# Side-chain swaps in a minibinder against ribose 5-phosphate isomerase A

Target, ribose 5-phosphate isomerase A from Nitrososphaerota (possibly a single domain): MSENKSIDTAVADALKHVQDGMVLGLGSGRAATTLVRSIGKKISKEGLTIEGVPTSLQIRLVAEEVGIRLVEPGEVSKIDIVFDGADQIDEDNYLVKGGGGALLKENILASMAKLIIIIADETKFAKKISMPIPIEVQPAARNFVIKHIREKNGIPQVRKQERGYPIFTENGNIMLDCDFGVIQNPLDLAAGLRQVPGILEVGIFNRPHKIYKVNKN

Starting design, a 93-residue minibinder: RSERDRQGYELSEDILMMLVNTKNAFMAHLKDGFLREALLEFADEAEEQLAKYVSAEEARRVAELIRQLHDTADLRYEREALGMLREFRRRLR

Predicted starting complex, target first:
Amino acid sequence: MSENKSIDTAVADALKHVQDGMVLGLGSGRAATTLVRSIGKKISKEGLTIEGVPTSLQIRLVAEEVGIRLVEPGEVSKIDIVFDGADQIDEDNYLVKGGGGALLKENILASMAKLIIIIADETKFAKKISMPIPIEVQPAARNFVIKHIREKNGIPQVRKQERGYPIFTENGNIMLDCDFGVIQNPLDLAAGLRQVPGILEVGIFNRPHKIYKVNKN
Amino acid sequence: RSERDRQGYELSEDILMMLVNTKNAFMAHLKDGFLREALLEFADEAEEQLAKYVSAEEARRVAELIRQLHDTADLRYEREALGMLREFRRRLR
Repeated sequence: MSENKSIDTAVADALKHVQDGMVLGLGSGRAATTLVRSIGKKISKEGLTIEGVPTSLQIRLVAEEVGIRLVEPGEVSKIDIVFDGADQIDEDNYLVKGGGGALLKENILASMAKLIIIIADETKFAKKISMPIPIEVQPAARNFVIKHIREKNGIPQVRKQERGYPIFTENGNIMLDCDFGVIQNPLDLAAGLRQVPGILEVGIFNRPHKIYKVNKN
Repeated sequence: RSERDRQGYELSEDILMMLVNTKNAFMAHLKDGFLREALLEFADEAEEQLAKYVSAEEARRVAELIRQLHDTADLRYEREALGMLREFRRRLR
């Protein structure tokens, strides 16, 4: 069993990949927040010119606070590195993502990136993907997609806030959390789901280039 | 920084993001009753939660702006609510 790093140690090591002139994809959540703040410090201390592409409003606000120049994916020809997290990682390094509702941008940036670096705590690792799969769905298609998921023996649930109203993505869509049990062929399931009208994105992602397994907290 | 201020900072950030997201769904589907009701439920929740960390008057004003957005589909109300939420986040940071 390889030893886990602290989040701070993993971020410090990940930042060794950052070089002047790079365009960085900035994931969302707590690990990404720590990393973005550290990137800000590195830029200031070393006088770097770095552009960031945020995956969400959450990380955009953090990046603005620390003075990172932000651009949109359509404004750049490449992304040198994406830094992101995952909700589950199986033994083949396939990922579940979408706990934060930013699936579309997360996948676009990962697809554009030369290097994909994932930071995830030890609780996220499993033998096979088994958690409910996040699926972003246009609201008009909600009943059609729910029926389709049930026909594939999935158990769909509309993601909701604590008081019961639905969670909406930055794209104005709802999220379904769809329980398919233990998934044997995650990329095949994802490919089939992505063909369904009204599904914008599916929370099963391909292998990253590097994974930092960190201690929880 | 106090634990209360940290919680209020995180709540203000969460509500800011939820407002943008719910507005995007509402504006894309103005006639969908499910989405219209979701916006009103969000206004009620935002008021209740914000009042724990900012004044009741400020929390009420944010909620009223969201309800005016619901009633008019005028994004100036969203813009003003976002301005208030950014100020709460700054104050509690």

The site on the target included a helical patch around Leu57 and Leu61, a second around Pro139 and Arg142, and the strand residues Val158 and Ile174. Loop residues between Gln161 and Gly172, notably Arg163, Tyr165, Pro166 and Phe168, made up much of the rest. The binder met this surface mainly with helices 1 and 2.

All structures and outcomes here were computed rather than measured, with each swap judged by how a structure prediction rated the resulting interface. Every trial started from the best design so far, called the working design, and was compared with it.

## Helices 1 and 2 and the loop between them

Trial 1 made the swap F34W in helix 2 and came out far ahead in the prediction. The binder's Phe34 had rested against target Arg142 and Pro166. Tryptophan kept both contacts and also reached Val158 and Ile174 on the target's strands, so its larger ring probably covered nonpolar surface that phenylalanine had left open. F34W was carried into the working design.

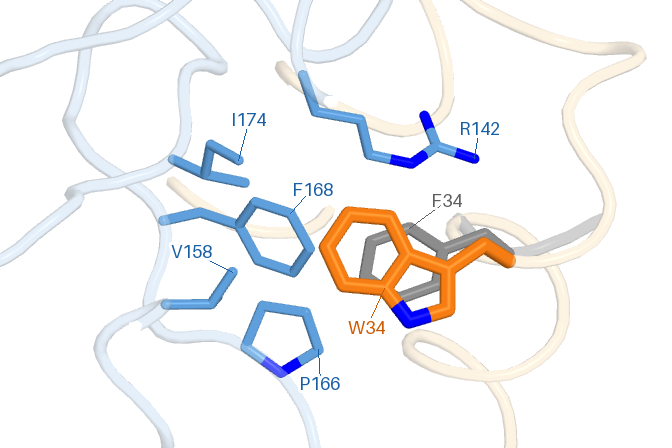
F34W, with the old side chain in gray, the new one in orange, and target Arg142, Val158, Pro166, Phe168 and Ile174 in blue. Only one of the repeated predictions is pictured each time, with dashes for its possible hydrogen bonds; only those that persist from model to model count as bonds in the text.

Trial 2, A25I in helix 1, was expected to give a much weaker binder and was set aside. Ala25 had sat against target Phe168 and Gly172, whereas isoleucine traded Phe168 for Pro139. Among other shifts, binder Asn24 lost its hydrogen bond to the backbone of target Glu170, and binder His29 left Pro139. The branched side chain seemed too bulky for so close an approach.

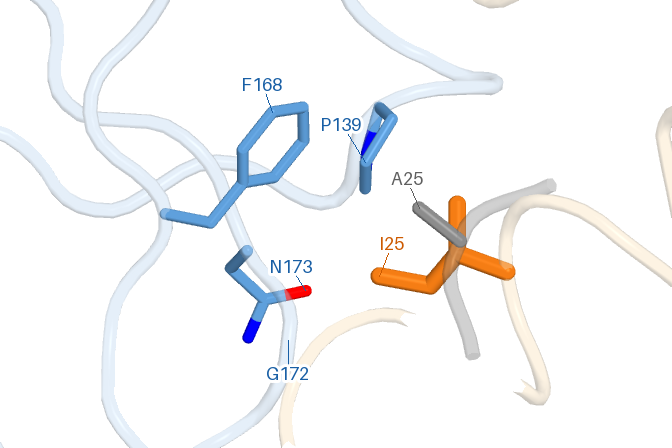
A25I near target Pro139, Phe168, Gly172 and Asn173, with the old binder laid onto the new pose.

Trial 3 combined H29N, W34F and E41R and fell far behind in the prediction. In the binder's loop, Asn29 only grazed the target where histidine had lain against Gln138 and Pro139. Phe34 gave up target Val158 and Ile174. In helix 2, Arg41 gained a hydrogen bond to the backbone of target Arg163, while Glu45 exchanged its hydrogen bond to target Tyr165 for a salt bridge with Arg163. Undoing F34W was a likely cause of the drop, though the other swaps may have contributed. None was kept.

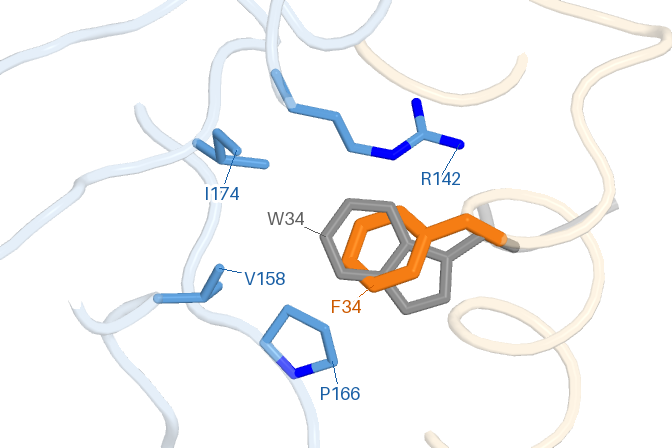
W34F beside target Arg142, Val158, Pro166 and Ile174.

Trial 4 paired V20Y with H29W, and the result was expected to be a much weaker binder. Tyr20 in helix 1 kept valine's contact with target Leu57 and added Glu170, while Trp29 lay on target Pro139 and Ala140 instead of Gln138 and Pro139. Meanwhile binder Trp34 lost target Val158, and target Tyr165 lost its contact with binder Glu41 and its hydrogen bond to Glu45. The larger rings may have nudged helix 2 out of place, and both were dropped.

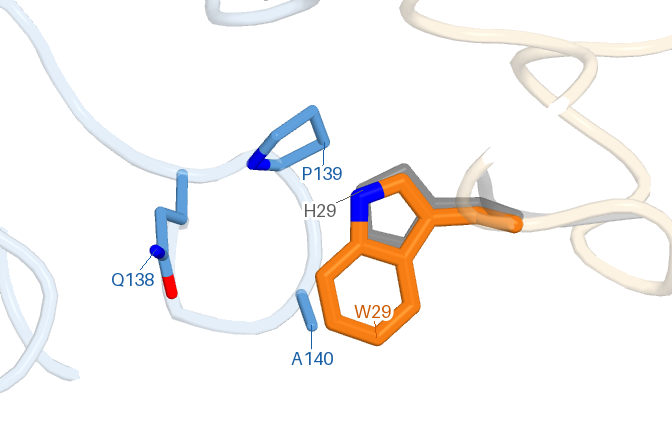
H29W beside target Gln138, Pro139 and Ala140.

## The target's loop residues and the binder's C-terminus

Trial 5 introduced E13I, N21R and R93Y, which together came out far behind in the prediction and were discarded. In helix 1, Ile13 settled onto target Leu61, which glutamate had hardly reached. Arg21 stayed against target Phe168, Thr169 and Glu170, but hydrogen-bonded to the backbone of Gly100 where asparagine had bonded to that of Phe168. At the binder's C-terminus, Tyr93 lost arginine's salt bridge with target Glu65. Either polar loss could have mattered.

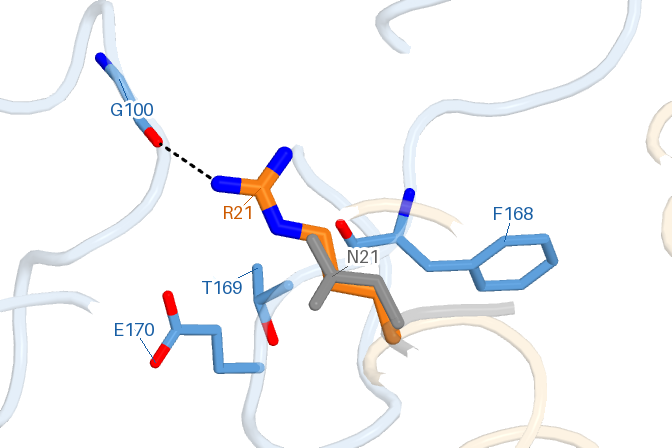
N21R with target Gly100, Phe168, Thr169 and Glu170.

Trial 6 tested E41Y alone, and a much weaker binder was expected. Both the old and new side chains lay against target Tyr165, but binder Glu45 now left that ring and formed a salt bridge with target Arg163, and binder Trp34 lost target Val158. New hydrogen bonds from binder Asn21 and Thr22 did not compensate. An extra aromatic ring may have crowded the space around Tyr165. The working design kept Glu41.

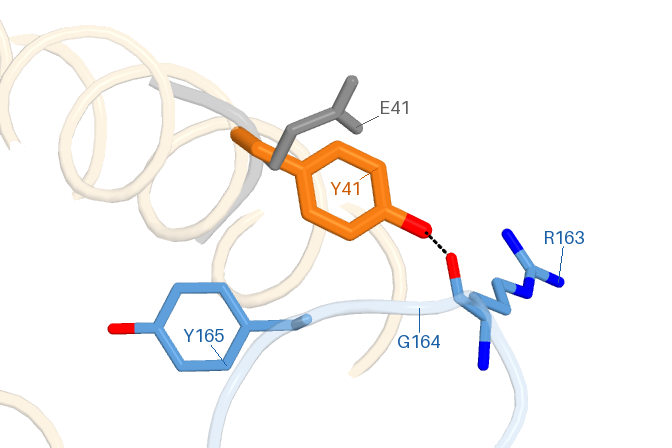
E41Y beside target Arg163, Gly164 and Tyr165.

Trial 7, with D44P and E45Q in helix 2, finished far behind in the prediction. Binder Asp44 had only brushed target Arg163, while Glu45 had lain against Arg163 and hydrogen-bonded to Tyr165. The variant could not be placed reliably on the target, so its contacts offered no explanation. Proline lacks the backbone NH that a helix relies on and may have distorted helix 2, but it was not tested alone. Neither swap went forward.

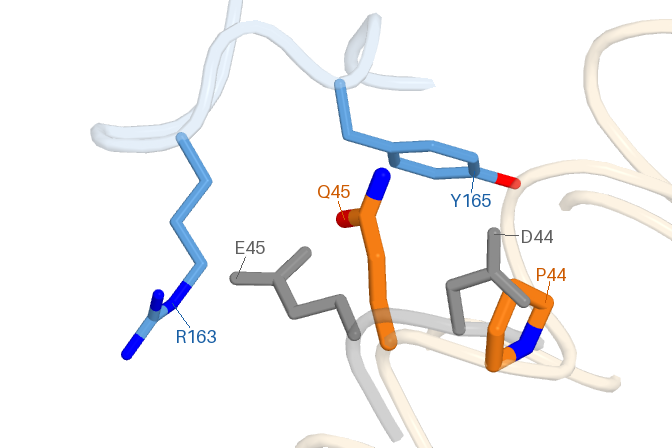
D44P and E45Q with target Arg163 and Tyr165.

Trial 8 made the single swap R93E and was expected to yield a much weaker binder. Arg93 had formed a salt bridge with target Glu65, whereas glutamate found no lasting contact, plausibly because like charges repel. Binder Glu45 also switched from its hydrogen bond with target Tyr165 to a salt bridge with Arg163. Arg93 stayed.

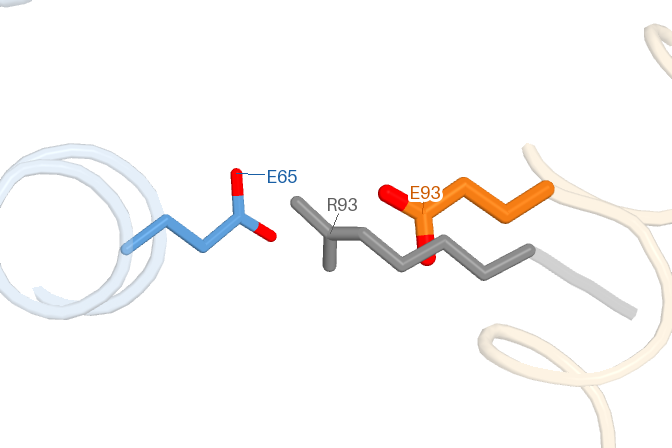
R93E and target Glu65.

## The helical faces, from target Leu57 to Tyr165

Trial 9 brought together A25Q, W34L and L35H and landed far behind in the prediction. Binder Ala25 had contacted target Phe168 and Gly172, Trp34 had reached the strands, and Leu35 had covered target Pro139 and Phe168. No dependable arrangement of the new complex emerged. Shrinking the ring while adding polar groups to a largely nonpolar patch was a plausible cause, and the working design was unchanged.

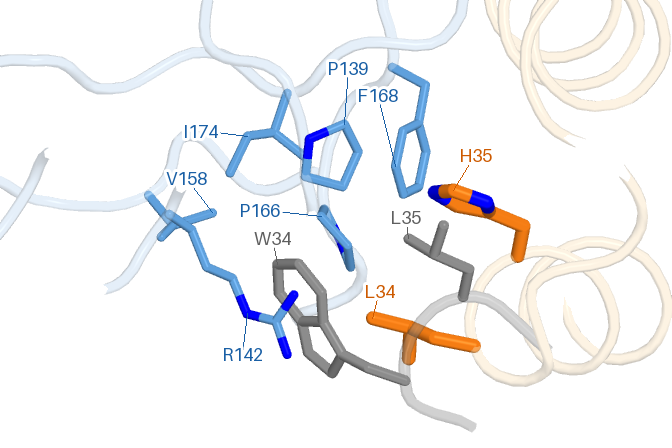
W34L and L35H with target Pro139, Arg142, Val158, Pro166, Phe168 and Ile174.

Trial 10 paired H29N with E45D and came out ahead in the prediction. Asn29 only skimmed target Pro139, giving up histidine's closer fit against Gln138 and Pro139. Asp45 did what glutamate had done, lying against target Arg163 and Tyr165 and hydrogen-bonding to the latter. The contacts therefore did not explain the gain, although the shorter acid might hold that bond with less loss of flexibility. Both swaps joined the working design.

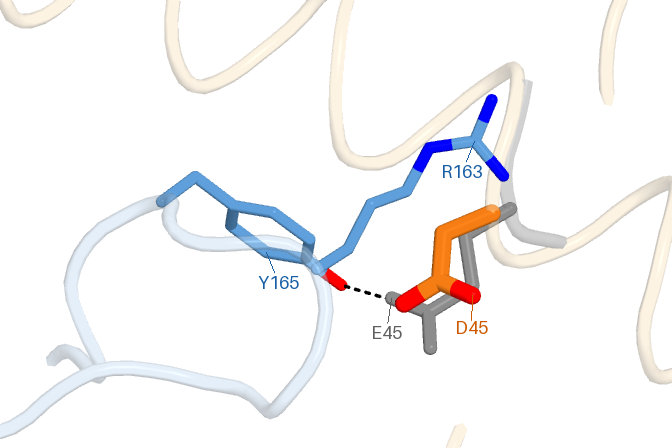
E45D beside target Arg163 and Tyr165.

Trial 11 applied E13A, M17V and L35V, giving a design expected to be a stronger binder. Each side chain became smaller. Ala13 largely withdrew from target Leu61, Val17 kept Leu57 but not Gln58, and Val35 kept Pro139 but not Phe168. Binder Asn29 now settled against target Pro139, while binder Arg89 lost its salt bridge with target Glu65. The trimming may have let the helices seat more comfortably, but no single swap could be credited. All three were carried forward.

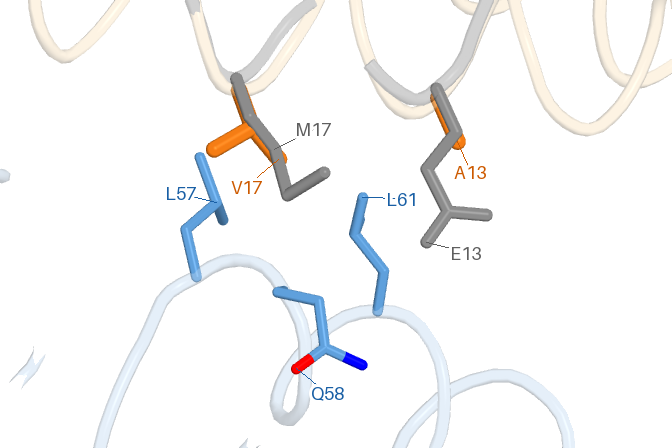
M17V and E13A with target Leu57, Gln58 and Leu61.

## Around target Tyr165, Pro166 and Phe168

Trial 12 combined A25M and W34F and trailed far behind in the prediction. Met25 kept alanine's contacts and spread onto target Pro139, Asn173 and Ile174, while Phe34 lost target Val158. Crowding at position 25 and a smaller ring at position 34 would both fit the earlier trials, although their shares could not be separated. Neither swap was retained.

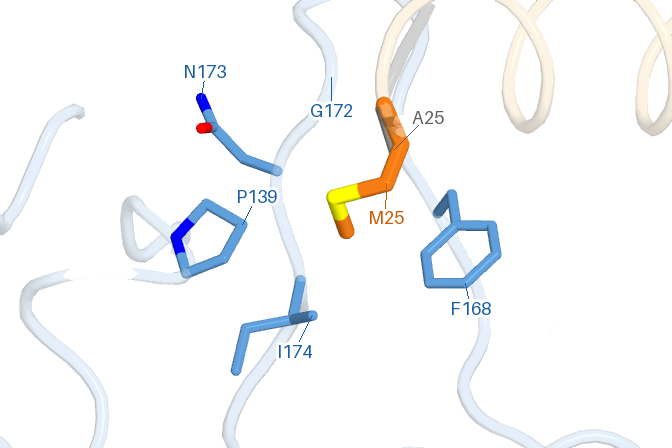
A25M among target Pro139, Phe168, Gly172, Asn173 and Ile174.

Trial 13, with L11V, T22H and A51K, came out about level in the prediction. Binder positions 11 and 51 had no consistent contact with the target before or after. His22 in helix 1 kept threonine's contact with target Phe168 and added Tyr165, and binder Val35 also reached Phe168. The extra contacts brought no evident net benefit, so the working design stood.

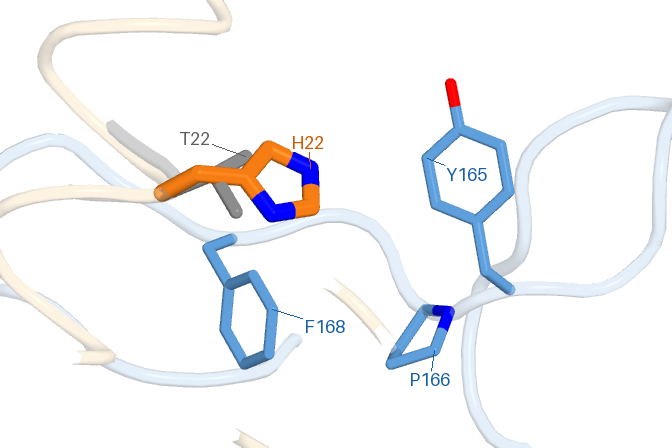
T22H beside target Tyr165, Pro166 and Phe168.

Trial 14 made the swaps N29A, W34V and F42M, and the expectation was a much weaker binder. Asn29 had touched target Pro139, Trp34 had spanned the patch from Arg142 to Ile174, and Phe42 in helix 2 had leaned on target Tyr165. The variant's placement was too uncertain for new contacts to be read. Losing aromatic surface from helix 2 was a reasonable suspect, and the swaps were dropped.

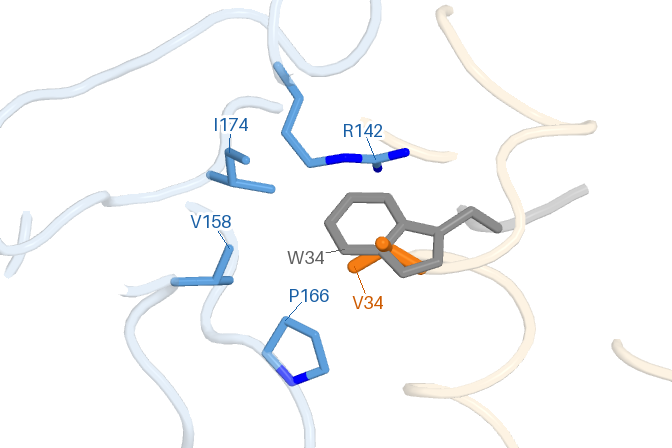
W34V with target Arg142, Val158, Pro166 and Ile174.

Trial 15 tested A25E alone, which put the design far behind in the prediction. Glutamate kept alanine's contacts with target Phe168 and Gly172 and extended to Pro139, which binder Asn29 and Val35 then no longer touched. As with isoleucine, a larger residue appeared to displace its neighbours, here with the possible added cost of burying a charge. Ala25 remained.

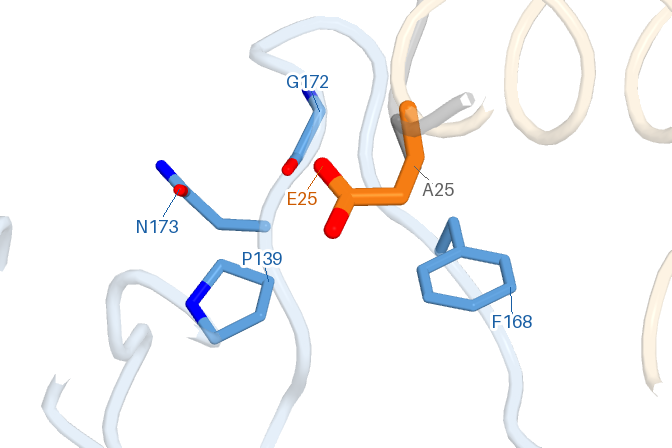
A25E near target Pro139, Phe168, Gly172 and Asn173.

Trial 16 combined R1M, L30P and E41M and was expected to bind about as well as the working design. Binder loop positions 1 and 30 made no persistent target contact in either form, and Met41 lay on target Tyr165 as glutamate had. This suggested that position 41 did not need a negative charge, and that a flexible chain fitted where tyrosine had not. The swaps were not adopted.

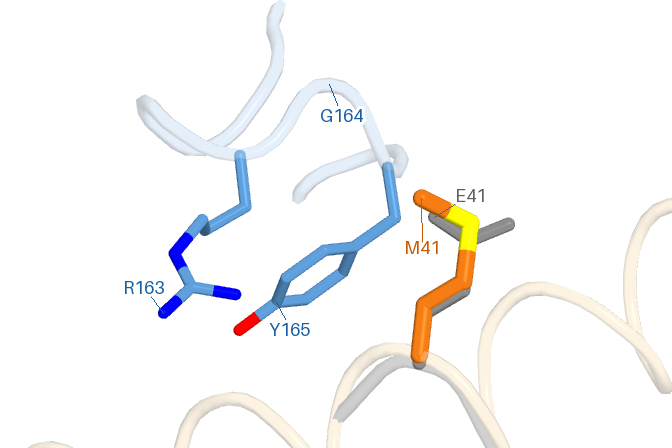
E41M beside target Arg163, Gly164 and Tyr165.

## The whole interface

The best design overall came from trial 11 and carried E13A, M17V, H29N, F34W, L35V and E45D. It came out far ahead of the starting design in the prediction, with a confidently modelled interface.

Final design: RSERDRQGYELSADILVMLVNTKNAFMANLKDGWVREALLEFADDAEEQLAKYVSAEEARRVAELIRQLHDTADLRYEREALGMLREFRRRLR

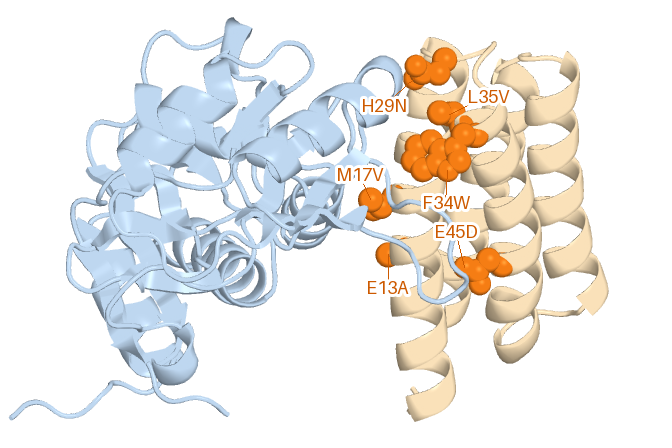
The final complex, with the target in pale blue, the binder in pale orange, and side chains that differ from the start as orange spheres.

The predictions most clearly favored tryptophan at binder position 34, reaching across target Arg142 and Pro166 to Val158 and Ile174, and a small alanine at position 25 against target Phe168 and Gly172. Around these, the best design kept Asn21 and Asn24 hydrogen-bonded to the target's backbone, Asp32 and Glu48 paired with target Arg142 and Arg163, and nonpolar residues at 16, 17 and 20 on target Leu57. Binder Glu41, Phe42 and Asp45 surrounded target Tyr165, with Asp45 supplying a hydrogen bond. Most of these supporting positions were never tested singly. Asn29 with Asp45, and the smaller residues at 13, 17 and 35, were favored only as groups.

The predictions argued against a larger residue at binder position 25, a smaller one at 34, tyrosine at 41 and, less certainly, proline within helix 2. They also preferred arginine to glutamate at 93, although its salt bridge was absent from the final interface. Added contact alone was a poor guide, since several bulkier side chains touched more of the target while their neighbours lost contacts.